Researcher: A histidine on a strand stands out in this leucine-rich site on the bacterial hydrogenase assembly chaperone HypC/HupF.

The target is: MTKVMCLAVPVRVISKEGDAAETEIAGVRRLVSIALTPEVKVGDYVLLHTGYAIGIVDEAEAKETLKLLEEITNLSEAHR

The starting 68-residue minibinder is: GKEERIKKRLKILPEIGERFERRFEEILEMAKKGEISPEEALIRIQEAMIKRSRQEREVLKKILKELQ

This is the structural model for those sequences.
Amino acid sequence: MTKVMCLAVPVRVISKEGDAAETEIAGVRRLVSIALTPEVKVGDYVLLHTGYAIGIVDEAEAKETLKLLEEITNLSEAHR
Amino acid sequence: GKEERIKKRLKILPEIGERFERRFEEILEMAKKGEISPEEALIRIQEAMIKRSRQEREVLKKILKELQ
């Protein structure tokens, strides 16, 4: 689902150091800038744009989005 | 049928993204012209991104309903 990678999908902050943070979604890790959102903490979910964490997403909303994507993927593969 | 409805809904996702990109450019242009501060521009970009995320989630909910 190439379009899923273009969606505003929240990613979880794994670690932070200075103005950088390591984020993870589905086992894929990426280094991003938190210069615009220095209040970000490890465990937060953020939205990314152009390599920057732009917004912090409510944890419940973030988990809902990720669960929807997982369920859609599972049902699409299992659908006959 | 159902497959066609899902494909139609999937097309809404890139439309939401395109609206965000136009809004993003609009906000940047206002900041470049000095019409809003960089801090205000950031706030508006953050609001637009969160709105985009919520709109996309609503579309995903509808797609899931069609698959079930």

Modeller: The binder's first helix meets that histidine, His49, while its second runs across the target's strands and along a target helix. All structures and binding changes here come from computation, not measurement.

Researcher: Does glutamine in place of the binder's Leu67 improve binding?

Modeller: No, predicted binding is worse. Near the second helix's end, leucine rests against the target's Ile72 and Leu75. Glutamine keeps only Leu75, and its polar amide probably suits this greasy patch poorly.

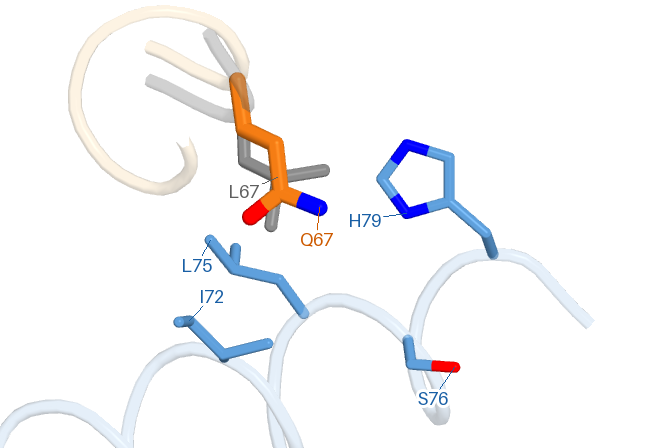
Glutamine (orange) in place of Leu67 (gray), with target Ile72, Leu75, Ser76 and His79 in blue. Each close-up shows one of several predicted models, with close polar atoms joined by dashes; a bond that most other predictions lack is treated as absent in the text.

Researcher: What happens with arginine in place of Lys61?

Modeller: Predicted binding improves, making this the running best. Both side chains form a salt bridge with target Glu64 and touch Leu68, which the binder's Leu64 now also reaches. Arginine's broader charged group may seat this stretch better.

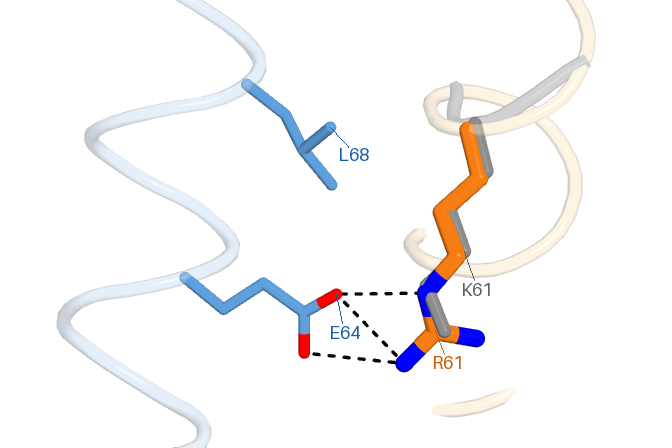
Arginine in place of Lys61, beside target Glu64 and Leu68.

Researcher: Is binding diminished with arginine in place of Leu60 and isoleucine in place of Leu64?

Modeller: Yes, greatly, in the prediction. These leucines together cover Leu68, Leu69, Glu71 and Ile72 on the target helix. Burying a charge there could be costly, but the mutant cannot be placed reliably, and neither edit is isolated.

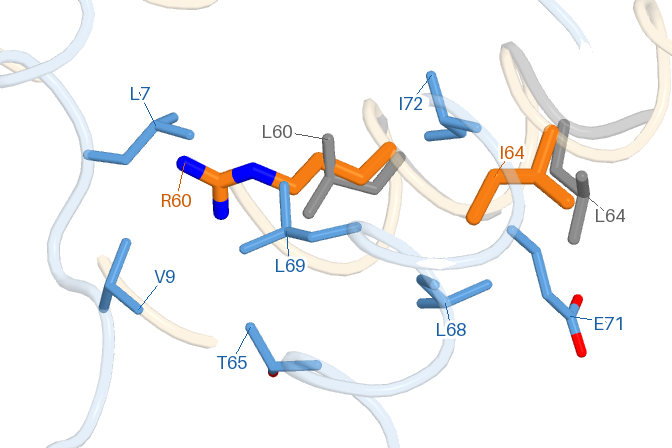
Arginine and isoleucine in place of Leu60 and Leu64, overlaid on the earlier pose near target Leu68, Leu69 and Ile72.

Researcher: Assess whether tyrosine in place of Ile63 damages binding.

Modeller: It does; modelled binding suffers. Both residues touch target Ile72, so the contacts don't explain the loss.

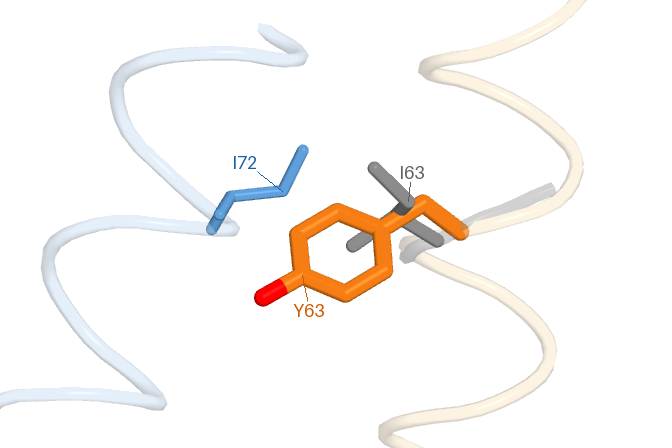
Tyrosine in place of Ile63, beside target Ile72.

Researcher: What's the verdict on methionine in place of Arg52 with lysine in place of Glu56?

Modeller: Unfavourable, with much weaker predicted binding. Arg52 and Glu56 hydrogen-bond to the target backbone at Cys6 and Ala8, respectively. Both bonds disappear: methionine lies against target Leu7, and lysine bonds to the backbone of Val4 instead. The charge reversal may matter, though both edits could contribute.

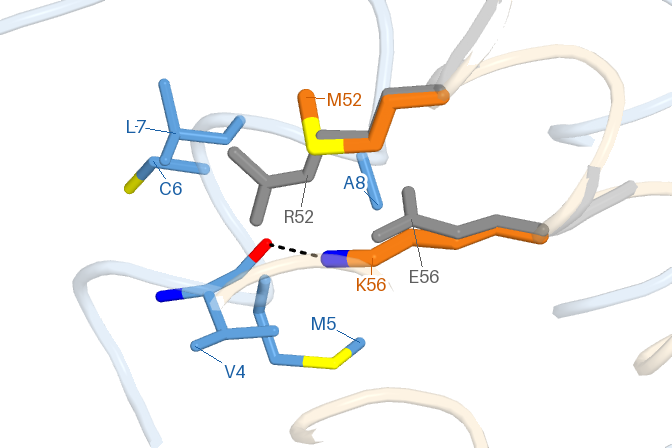
Methionine and lysine in place of Arg52 and Glu56, with target Val4 through Ala8.

Researcher: Does glutamate in place of Ile63 improve binding?

Modeller: No, predicted binding worsens. Glutamate only grazes target Ile72, where isoleucine makes firm contact. Taken with tyrosine, this suggests a preference for a compact hydrophobic side chain.

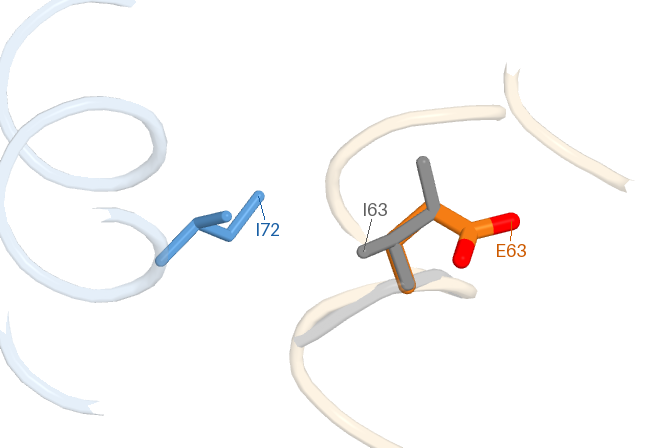
Glutamate in place of Ile63, near target Ile72.

Researcher: What happens with arginine in place of Leu13 and alanine in place of Arg61?

Modeller: Computed binding gets far weaker. In the running best, Leu13 on the first helix touches target Leu7, and Arg61 pairs with target Glu64. The edits put charge at a hydrophobic contact and remove it from a salt bridge, but the resulting arrangement is uncertain.

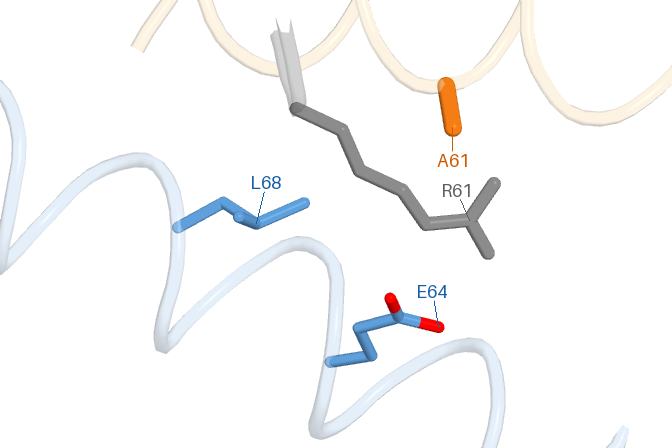
Alanine in place of Arg61, overlaid on the earlier pose near target Glu64 and Leu68.

Researcher: Is binding diminished with phenylalanine in place of Gln46 and asparagine in place of Arg57?

Modeller: Yes, it is predicted to fall sharply. Gln46 hydrogen-bonds to the target's strand backbone at Ile54, while Arg57 forms salt bridges with target Glu61 and Glu64. Phenylalanine cannot supply that bond, nor asparagine that charge, though no dependable structure emerges to show the consequences.

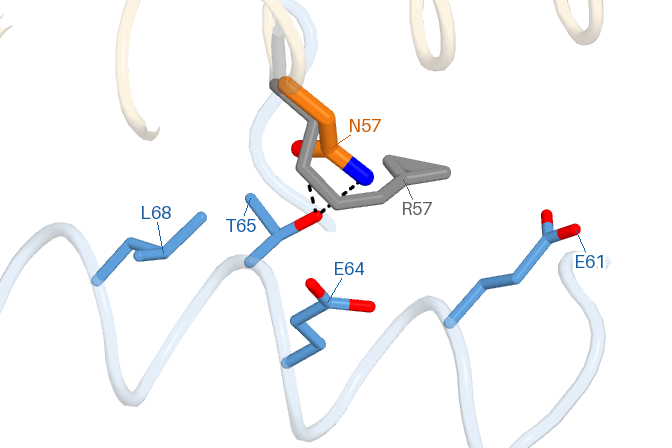
Asparagine in place of Arg57, with target Glu61, Glu64, Thr65 and Leu68.

Researcher: Assess whether tyrosine in place of Arg52 damages binding.

Modeller: It does; predicted binding drops. Tyrosine gives up arginine's contacts with target Cys6 and Ala8 and merely brushes Leu7. Other contacts rearrange, with the binder's Leu13 leaving Leu7, so the rigid ring may fit awkwardly beside this loop.

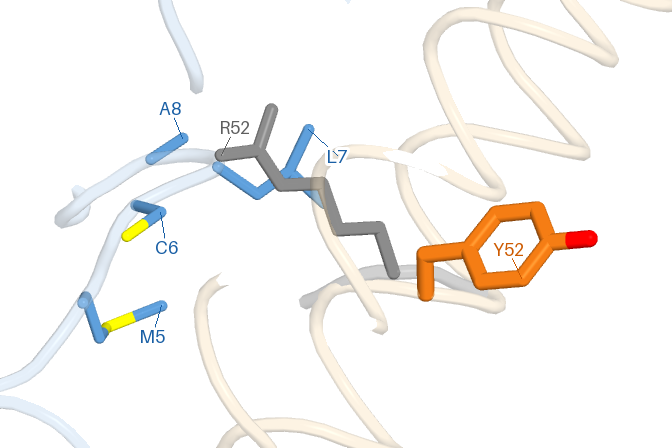
Tyrosine in place of Arg52, with target Met5 through Ala8.

Researcher: What's the verdict on aspartate in place of Glu56?

Modeller: Favourable: predicted binding improves, and the edit joins Arg61 in the running best. Both acids touch target Leu7 and hydrogen-bond to the backbone of Ala8. The contacts leave the gain unexplained, though a shorter side chain may lose less freedom on binding.

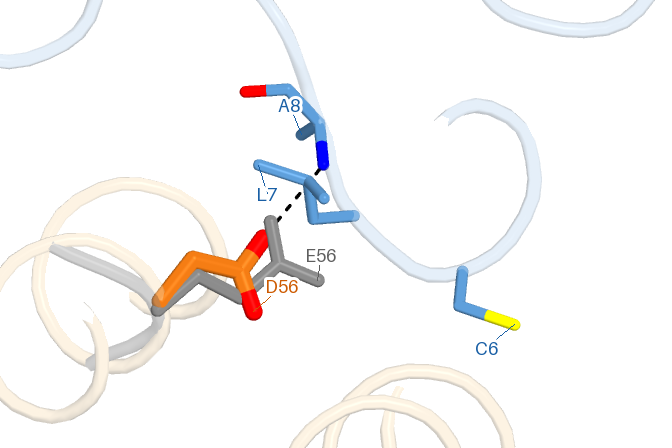
Aspartate in place of Glu56, beside target Cys6, Leu7 and Ala8.

Researcher: Does leucine in place of Met49, with phenylalanine in place of Ser53, improve binding?

Modeller: Yes, modelled binding improves, and both edits carry forward. Midway along the second helix, both old residues touch only target Leu47. Leucine adds Ile54, and phenylalanine adds Pro10, Val57, Glu61 and Thr65. Fuller packing between the target's strands and helix plausibly outweighs the binder's Arg57 losing its hydrogen bond to Thr65, but neither edit earns sole credit.

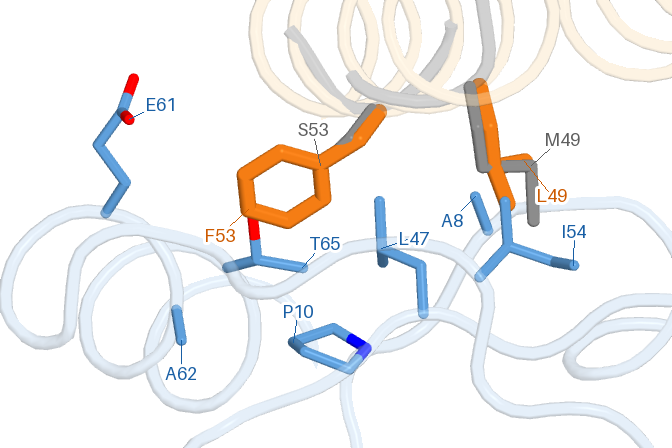
Leucine and phenylalanine in place of Met49 and Ser53, with target Pro10, Leu47, Ile54, Glu61 and Thr65.

Researcher: What happens with tyrosine in place of Phe24?

Modeller: Nothing really; predicted binding is roughly unchanged, so Phe24 stays. Either ring leans from the first helix onto target His49, and the hydroxyl gains no hydrogen bond to the target.

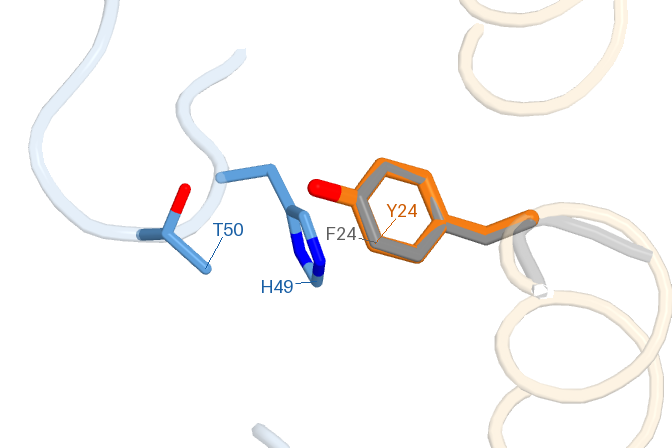
Tyrosine in place of Phe24, beside target His49 and Thr50.

Researcher: Is binding diminished with lysine in place of Phe20?

Modeller: Yes, computed binding is greatly diminished. Phe20 also lies against target His49, whereas lysine finds no lasting partner. The binder's Arg9 picks up target Leu36 and Pro38 while contacts elsewhere lapse, suggesting that the binder shifts without this ring.

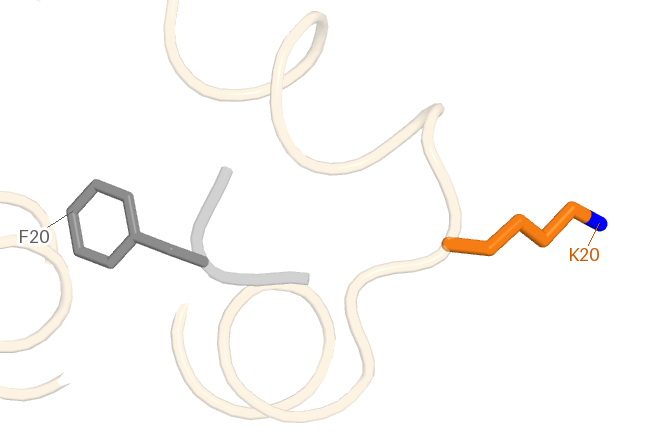
Lysine in place of Phe20, with the old binder overlaid on the new pose.

Researcher: Assess whether tyrosine in place of Phe53, with histidine in place of Leu67, damages binding.

Modeller: It does; predicted binding suffers badly. Tyrosine retains the ring's packing and adds hydrogen bonds to target Glu61, Ala62 and Thr65, while histidine loses target Ile72, as glutamine does. The new bonds may not repay the cost of burying polar groups, though either edit could be responsible.

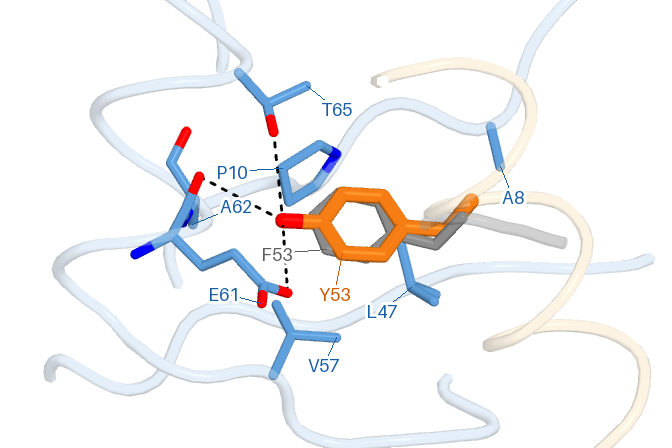
Tyrosine in place of Phe53, among target Pro10, Leu47, Val57, Glu61, Ala62 and Thr65.

Researcher: What's the verdict on arginine in place of Phe20 with methionine in place of Arg57?

Modeller: Unfavourable, with far weaker binding expected. This removes both the ring against target His49 and the charge facing target Glu61 and Glu64. Either loss could matter, but the mutant's position is too uncertain to assign new contacts.

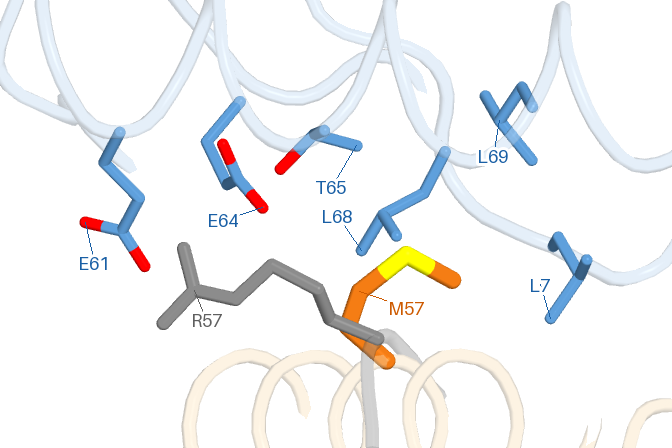
Methionine in place of Arg57, near target Glu61, Glu64 and Thr65.

Researcher: Does asparagine in place of Arg57 improve binding by itself?

Modeller: No, predicted binding is worse. Asparagine touches and hydrogen-bonds to target Thr65, which apparently cannot make up for arginine's salt bridges to Glu61 and Glu64.

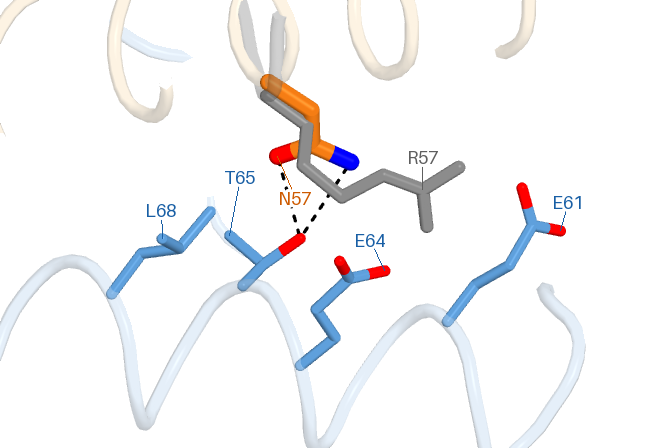
Asparagine in place of Arg57, beside target Glu61, Glu64 and Thr65.

Researcher: What happens with just methionine in place of Arg52?

Modeller: Modelled binding hardly changes, and Arg52 stays. Methionine loses the backbone bond to target Cys6 but keeps Ala8 and adds Leu7, so flexible packing seems sufficient. That points to Lys56 as the problem in the earlier pair, although the running best now differs.

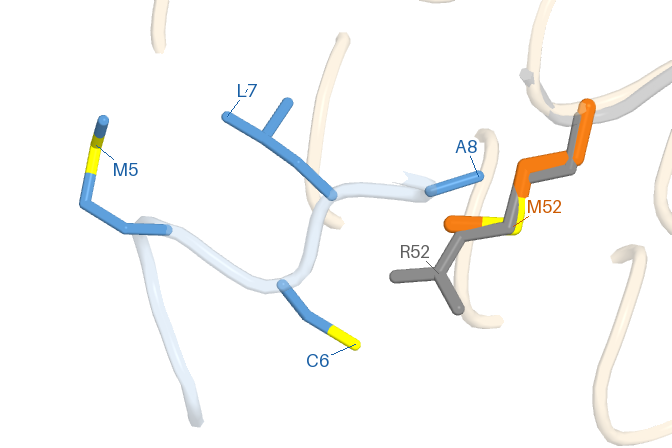
Methionine in place of Arg52, with target Met5 through Ala8.

Researcher: Is binding diminished with aspartate in place of Glu25?

Modeller: No, predicted binding is about the same, and Glu25 remains. Neither acid at this first-helix position makes sustained contact with the target.

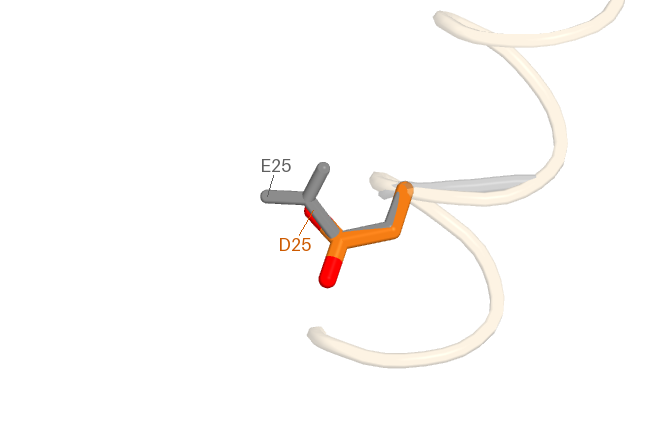
Aspartate in place of Glu25, with no target residue close enough to show.

Researcher: Assess whether valine in place of Pro14 damages binding.

Modeller: It doesn't; computed binding is stable, and the running best stands. This first-helix proline only skims target Cys6, and valine has no consistent contact. The binder's Arg52 moves its backbone bond from target Cys6 to Met5.

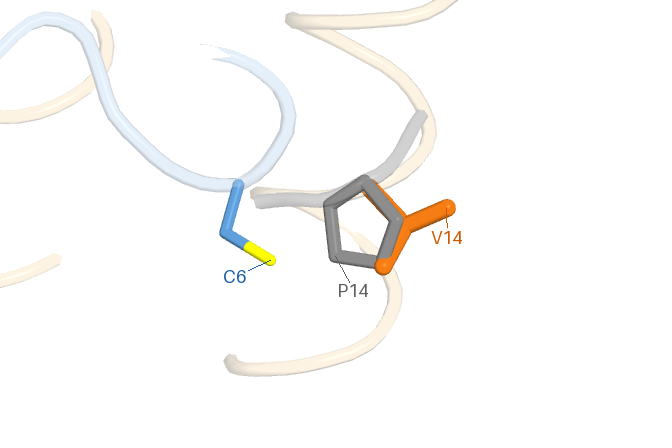
Valine in place of Pro14, near target Cys6.

Researcher: Which design is best overall?

Modeller: The one carrying Leu49, Phe53, Asp56 and Arg61. It has a confidently modelled interface and is predicted to bind far better than the start.

Its sequence is: GKEERIKKRLKILPEIGERFERRFEEILEMAKKGEISPEEALIRIQEALIKRFRQDREVLRKILKELQ

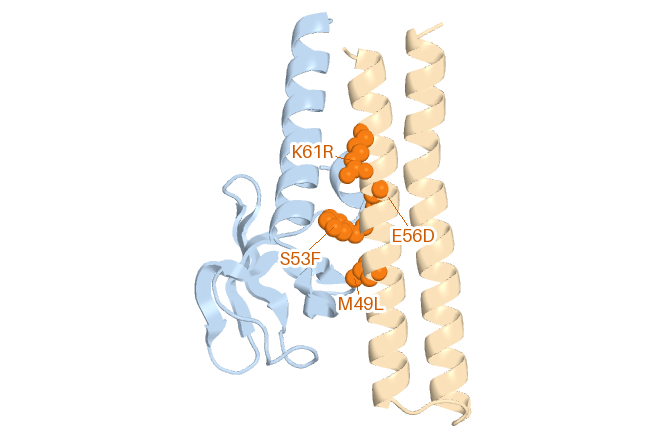
The final complex, with the target pale blue, the binder pale orange and side chains that differ from the start as orange spheres.

Researcher: What does this target want from a binder?

Modeller: The predictions favour hydrophobic packing flanked by well-placed polar groups. Centrally, they favour binder Leu49 and Phe53 together over target Leu47, and aromatic rings at binder positions 20 and 24 against His49. Along the target helix, they favour aliphatic side chains at binder positions 63 and 67, probably also 60 and 64, around Ile72, with arginines at 57 and 61 facing its glutamates. The target loop at Leu7 and Ala8 seems to suit a short acid at binder position 56 and a long, flexible side chain at 52.

They argue against polar or charged replacements at binder positions 20, 63 and 67, tyrosine at 52 or 63, losing the positive charge at 57 and, less certainly, reversing the charge at 56.